Nanobody mutations against valine--tRNA ligase

The target is valine--tRNA ligase from Mesorhizobium sp.

Target sequence: MLSDATICLPLGSLVDLSAKKARLEKAIAKTEQETDRIARKLSNEKFVANANPDVVAAERERLGELASLKLALTRISEAG

Starting nanobody, numbered sequentially along the chain: QVQLVESGGGLVQVGGSLRLSCVVSGSVIIIALMGWYRQAPGKRREMVADITSGGGTGYAGSVKGRFTISRDNAKKTSYLQMNNVKPEDTGVYYCRLLAFTSYWGQGTQVTVSS

Backbone model:
């Protein structure tokens, strides 16, 4: 009978989907936290004016990389 | 080309309220932080409030509890709600956008009168 096998599968599938979603949400939150940290640093006009130009450039590049990562993770999360 | 358009400035009575808006137009890949700065005559430009893409807010001590910053990511807009305004809040208010570098608006005048 189809019904007995079907009942067992849906519960296991819901737990797996919940775990995958939780990992993606954690990855998105971690990406956002690092983005916020870099944004605060780059918003500090004294830091930007006084720091080694190579350090500032690296922070700008990392900000761009995090933006791309957040978009990718968000697309995966929404696609399900 | 990125443009920042401020609106909502003007004359407001002491104790009153005013809401400033800043709309970002043009192609922007990232908006990591939006902020409001102000400059009174004879003083340096100072940070008033800012908000990160993650929603973390910061305020100058002189406005904490009276001003609230918010942003609408879909509309690429930041808002500064100014409540219980004081004469020392008078100045030109500038919108700031941090992408890879900073962009600034041309400013909007806020004048607090008694």
């Amino acid at each position: 009978m189809l019904s007995d096998a079907t009942i067992c599968l849906p519960l296991g599938s819901l737990v797996d989907l919940s775990a995958k979603k939780a990992r993606l949400e954690k990855a998105i939150a971690k990406t956002e936290q690092e983005t916020d940290r870099i944004a605060r640093k780059l918003s500090n006009e004294k830091f930007v004016a006084n720091a080694n130009p190579d350090v500032v450039a690296a922070e700008r590049e990392r900000l761009g990389e995090l933006a791309s990562l957040k978009l990718a993770l968000t697309r995966i999360s929404e696609a399900g | 080309q990125v443009q920042l358009v401020e609106s909502g400035g003007g004359l407001v009575q002491v104790g009153g309220s005013l809401r400033l808006s800043c709309v970002v137009s043009g192609s922007v890949i990232i908006i990591a932080l939006m902020g409001w700065y102000r400059q009174a005559p004879g003083k340096r430009r100072e940070m008033v409030a800012d908000i990160t893409s993650g929603g973390g807010t910061g305020y100058a001590g002189s406005v904490k509890g009276r001003f609230t910053i918010s942003r609408d990511n879909a509309k690429k807009t930041s808002y500064l709600q100014m409540n219980n305004v004081k004469p020392e809040d008078t100045g030109v208010y500038y919108c700031r956008l941090l992408a890879f570098t900073s962009y600034w608006g041309q400013g909007t005048q806020v004048t607090v009168s008694s």

All structures and outcomes here are computed predictions, unconfirmed by experiment.

1. G54E and L98F replace a CDR2 glycine whose backbone hydrogen-bonds to target E32 and D36, and a CDR3 leucine resting against target A39, L42 and S43. With both on the binder, predicted binding is sharply down versus the starting design, which remains the working design. No reliable pose emerges. Glutamate may repel the two acids, and phenylalanine may be too bulky.

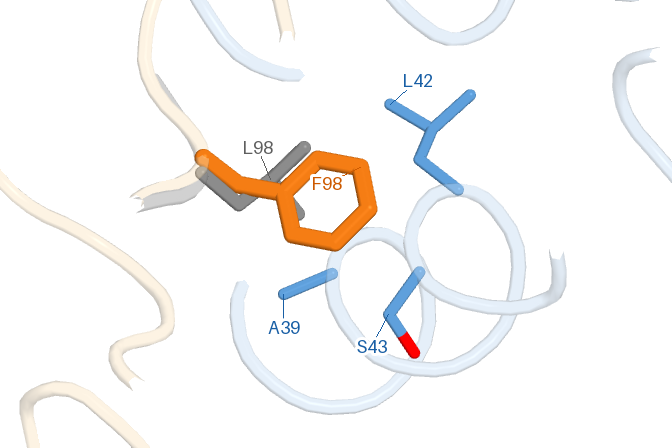
L98F laid onto the earlier pose, with the old side chain gray, the new one orange and target A39, L42 and S43 blue. Only one of the repeated predictions is pictured each time, with dashes for its possible hydrogen bonds; the text counts only contacts that most of the models share.

2. L33A shortens a CDR1 leucine touching target A39 and S43, and F100I replaces a CDR3 residue contacting target R60 and G64. Think of the pair as a large downgrade to predicted binding. The mutant cannot be placed with confidence; lost packing at binder position 33 is one possible cause.

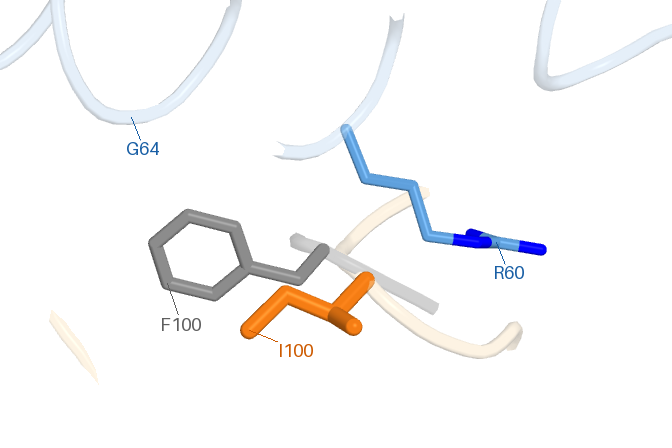
F100I laid onto the earlier pose, beside target R60 and G64.

3. T52Y and G54R alter CDR2, where the threonine touches target D36 and R40 and the glycine bonds to target E32 and D36. These mutations are expected to lower affinity greatly. The pose is uncertain, perhaps because two large side chains crowd a loop lying close to the target helix.

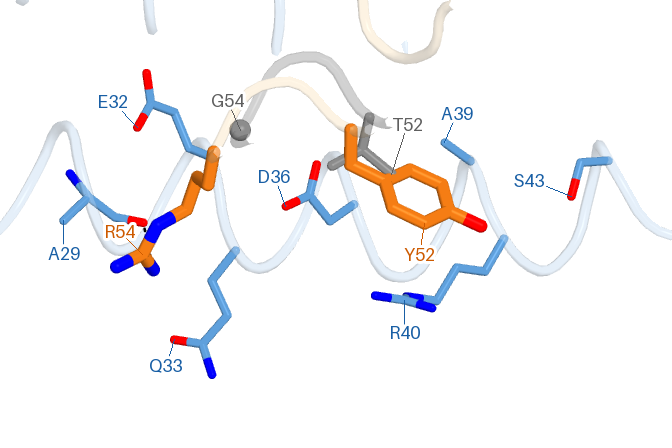
T52Y and G54R near target E32, D36 and R40.

4. A32Y enlarges a CDR1 alanine touching target L63, while G54S adds a small side chain beside target E32 and D36. Predicted binding is up, and this mutant becomes the working design. Binder Y32 spans target T35 and L63, while S54 touches target E32 and hydrogen-bonds to D36. Either gain may outweigh the losses nearby, including binder S53's bond to target E32.

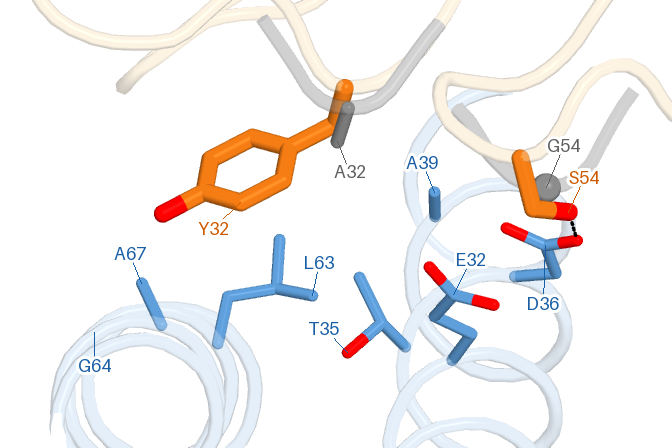
A32Y and G54S with target E32, T35, D36 and L63.

5. G56S changes a CDR2 glycine whose backbone bonds to target R40, and L98I reshapes the leucine against target A39 and L42. Think of them as a predicted upgrade to binding; both are carried forward. Binder S56 adds a side-chain hydrogen bond to target R40, I98 sits on target L42 and S43, and Y32 bonds to the backbone of target L63. Together these plausibly offset binder F100's loosened hold on target R60.

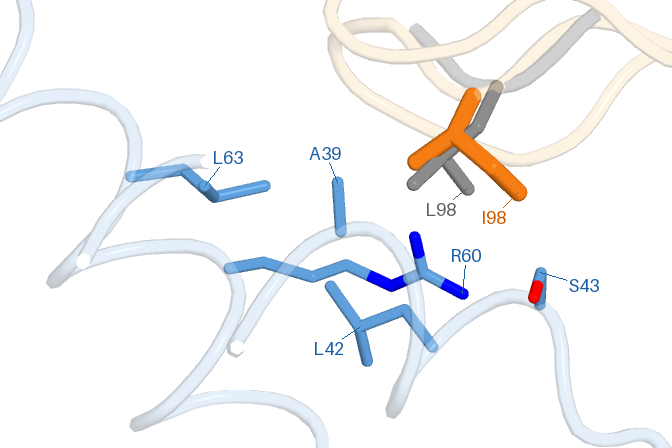
L98I among target A39, L42 and S43.

6. S54D replaces the serine beside target E32 and D36, and I98Q the isoleucine on target L42 and S43. The mutations are expected to lower affinity severely. No dependable pose shows why, but aspartate would face two acids, and polar glutamine is probably a poor partner for leucine.

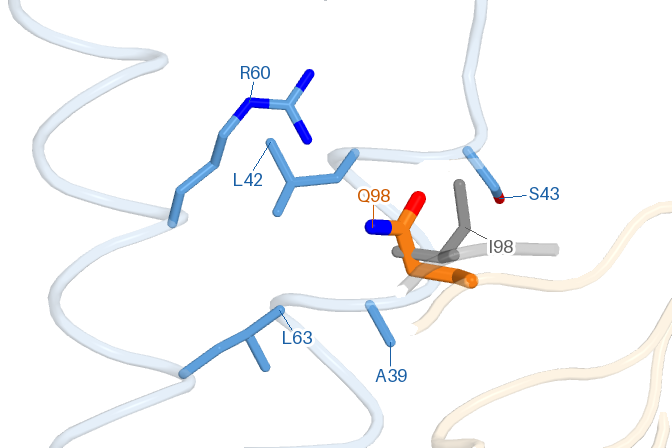
I98Q near target A39, L42 and S43.

7. F100P and T101W change two CDR3 residues that only graze target R60. With these on the binder, predicted binding is up, and both join the working design. Both now lie against target R60, and P100 hydrogen-bonds to it through the backbone, though binder W104 loses contact with target E45. Proline may steady the loop while tryptophan offers the arginine a broad face.

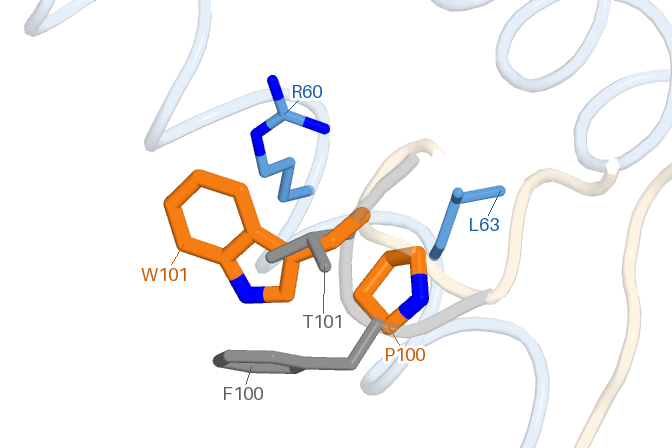
F100P and T101W with target R60 and L63.

8. Y32N removes the ring on target T35 and L63, and S56V removes the hydroxyl bonded to target R40. Think of this as a major downgrade to modelled binding. Binder N32 keeps the packing but not the bond to target L63's backbone, and V56 loses both backbone and side-chain bonds to target R40. Branched, nonpolar valine may fit this polar spot badly.

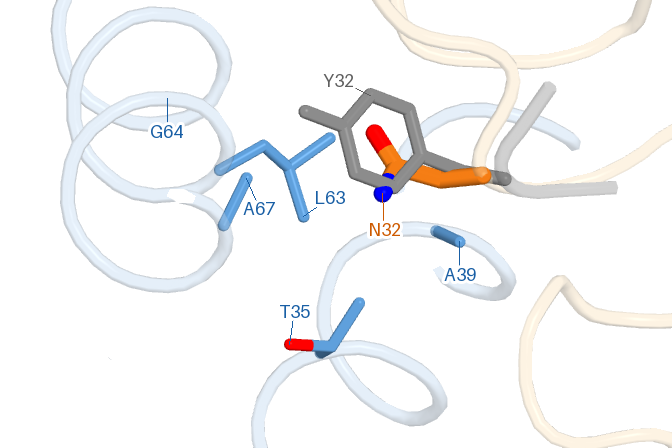
Y32N beside target T35 and L63.

9. I98P and P100E replace the CDR3 residues meeting target L42 and S43, and target R60, respectively. They are expected to lower affinity substantially. Binder P98 retains only target S43, and E100 scarcely reaches target R60 despite its opposite charge. Moving the proline probably reshapes the loop.

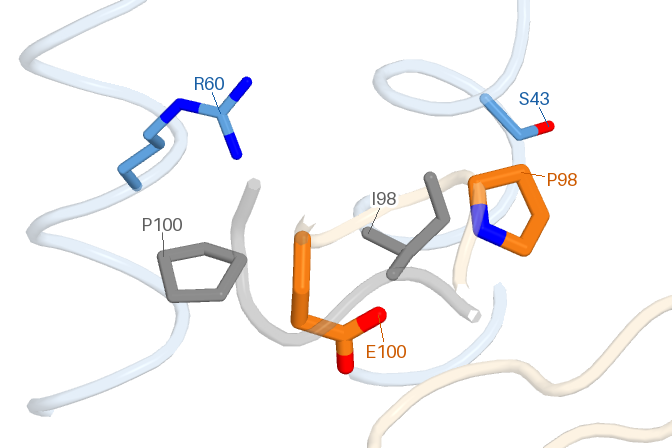
I98P and P100E with target S43 and R60, the old binder laid onto the new pose.

10. T52Y replaces the threonine hydrogen-bonded to target D36, and T57E a CDR2 neighbor that brushes target R40. Predicted binding is far down versus the working design. Binder Y52 bonds to target R40 instead of D36, E57 finds no stable partner, and S56 loses its backbone bond to target R40. The ring may disturb the loop's close fit.

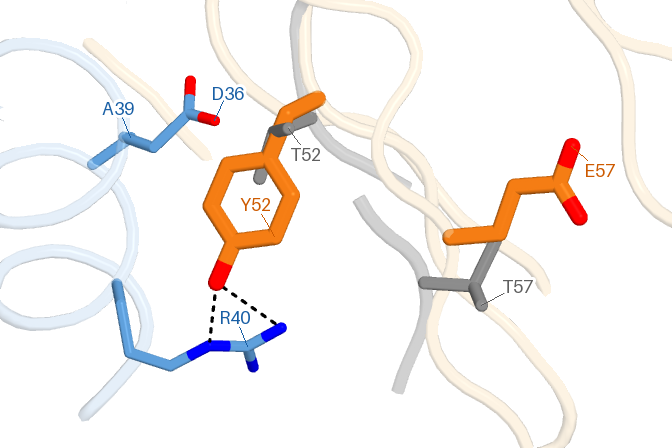
T52Y and T57E with target D36, A39 and R40.

11. D50P removes the CDR2 salt bridge to target R40, and I98D puts a charge where isoleucine meets target L42 and S43. Think of them as a steep downgrade to predicted binding. The binder docks differently, with P50 on target L71 and D98 paired with target K70, suggesting that the original site no longer suits it.

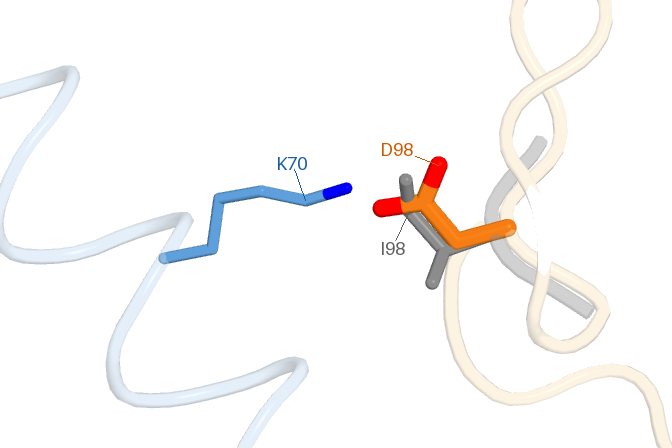
I98D with target K70, the old binder laid onto the new pose.

12. Y32V replaces the tyrosine on target T35 and L63, and S56E the serine bonded to target R40. The pair is expected to lower affinity markedly. Binder V32 still packs but loses the bond to target L63's backbone. Binder E56 lands near target D36, so charge repulsion is a likely contributor.

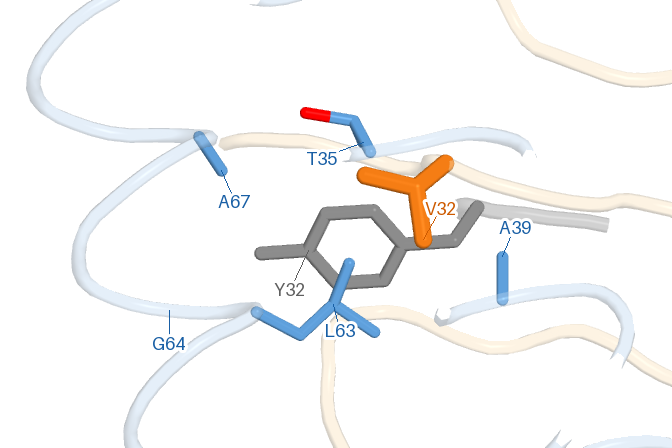
Y32V among target T35, A39 and L63.

13. Y32A trims the ring on target T35 and L63, and W101E replaces the tryptophan against target R60. Predicted binding is roughly flat, and the working design stays as it is. Binder A32 touches only target L63, while E101 forms a salt bridge with target R60. The bridge may compensate for lost packing, or neither ring may be essential.

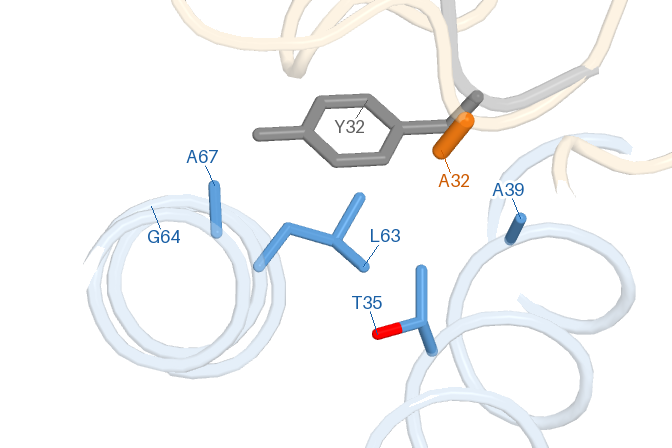
Y32A near target T35 and L63.

14. T57N and G58L change CDR2 residues at the fringe of target R40. Think of them as neutral for predicted binding; neither is kept. Binder L58 now leans on the arginine while N57 stays marginal, so extra packing here seems to add little.

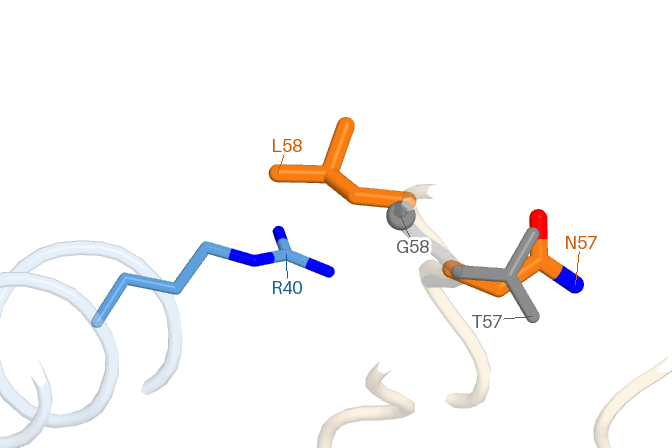
T57N and G58L beside target R40.

15. D50Y replaces the acid paired with target R40, and I98P the isoleucine on target L42 and S43. These mutations are expected to lower affinity greatly. Binder Y50 touches target R40 without a salt bridge, S56 loses its bonds to that arginine, and P98 misses target L42. New packing by binder Y32 and A99 apparently cannot compensate.

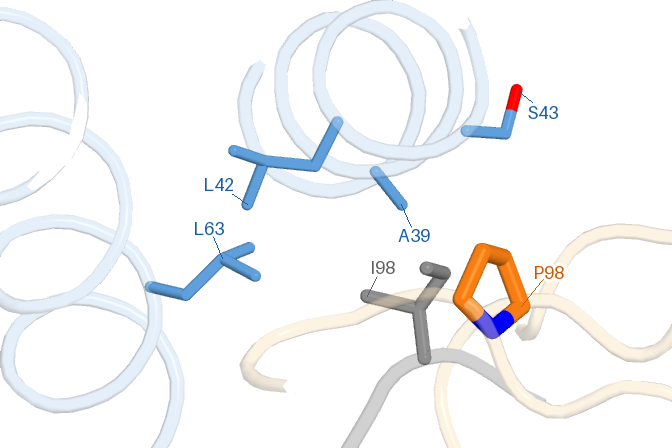
I98P with target A39, L42 and S43.

16. S54K lengthens the residue contacting target E32 and D36, and G58Y replaces a glycine hardly touching target R40. Predicted binding is down versus the working design. Binder Y58 rests on target R40, and K54 lies against target D36 with neither a salt bridge nor serine's hydrogen bond. Fit may matter more here than complementary charge.

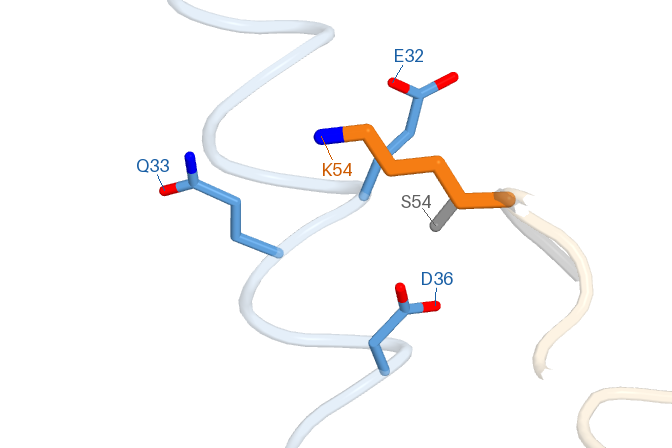
S54K beside target E32, Q33 and D36.

17. L33S replaces the leucine covering target A39, R40 and S43, and P100R the proline on target R60. Think of this as a large downgrade to computed binding. No trustworthy pose results. Serine probably gives up hydrophobic packing, and the new arginine may repel target R60.

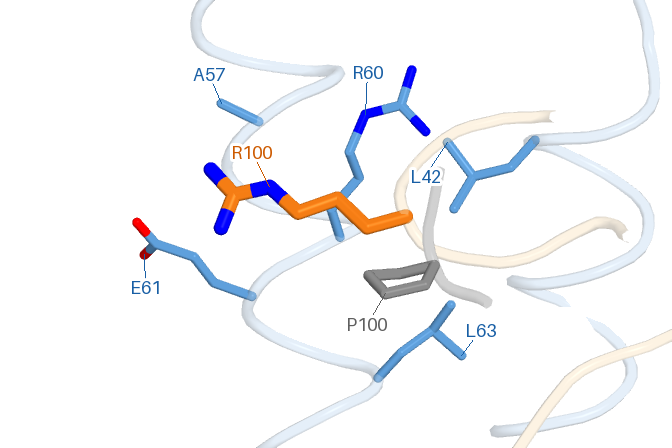
P100R laid onto the earlier pose, near target R60, E61 and L63.

18. D50S removes the charge paired with target R40, and S102W enlarges a CDR3 serine that skims target R60. The pair is expected to lower affinity sharply. Binder S50 still hydrogen-bonds to target R40, and W102 reaches target V48 and V56. These contacts may be a poor exchange for the salt bridge.

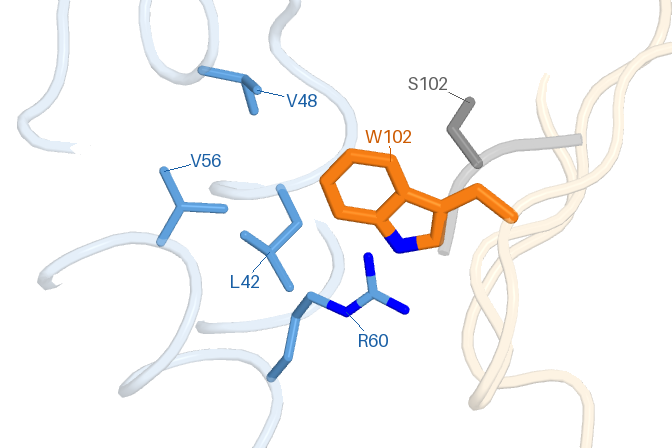
S102W with target L42, V48, V56 and R60.

19. D50T and G58T replace the aspartate bridging to target R40 and a glycine at that arginine's edge. Predicted binding is far down versus the working design. The mutant has no convincing pose. Loss of the charge is the likelier cause, since binder position 58 tolerates leucine in mutant 14.

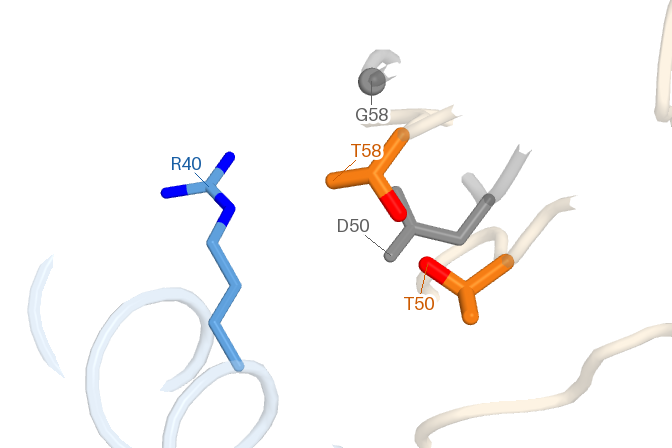
D50T and G58T beside target R40.

The best design overall is mutant 7, which carries A32Y, G54S, G56S, L98I, F100P and T101W. Its interface is modelled with confidence, and its predicted binding is far better than the starting design's.

Final sequence: QVQLVESGGGLVQVGGSLRLSCVVSGSVIIIYLMGWYRQAPGKRREMVADITSSGSTGYAGSVKGRFTISRDNAKKTSYLQMNNVKPEDTGVYYCRLIAPWSYWGQGTQVTVSS

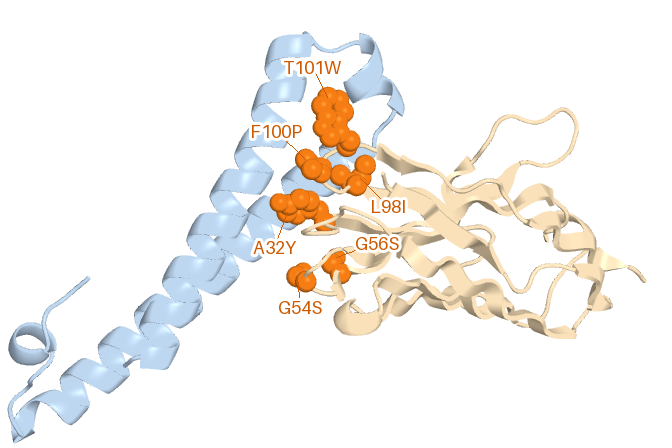
The final complex, with the target pale blue, the binder pale orange and side chains that differ from the start as orange spheres.

The predictions favor a binder that meets the target's charged helical surface at E32, D36 and R40 with compact, polar CDR2 residues: aspartate at 50 for the salt bridge, threonine at 52, and serines at 54 and 56 for hydrogen bonds. They also favor aliphatic side chains at binder 33 and 98, covering target A39, L42 and S43, and binder P100 with W101 against target R60. Binder Y32 covers target T35 and L63, although alanine there together with glutamate at 101 does about as well. Binder R45 pairs with target E45 and binder R96 bonds to the backbone of target S43, but neither is tested by mutation.

Because the mutations come in pairs, individual effects remain inferences. The predictions consistently disfavor mutants that remove the binder's acid at 50, shrink L33, put tyrosine at 52, place either charge at 54, or put valine or glutamate at 56. The same holds for charged residues at 100 and for aromatic, polar or proline residues at 98.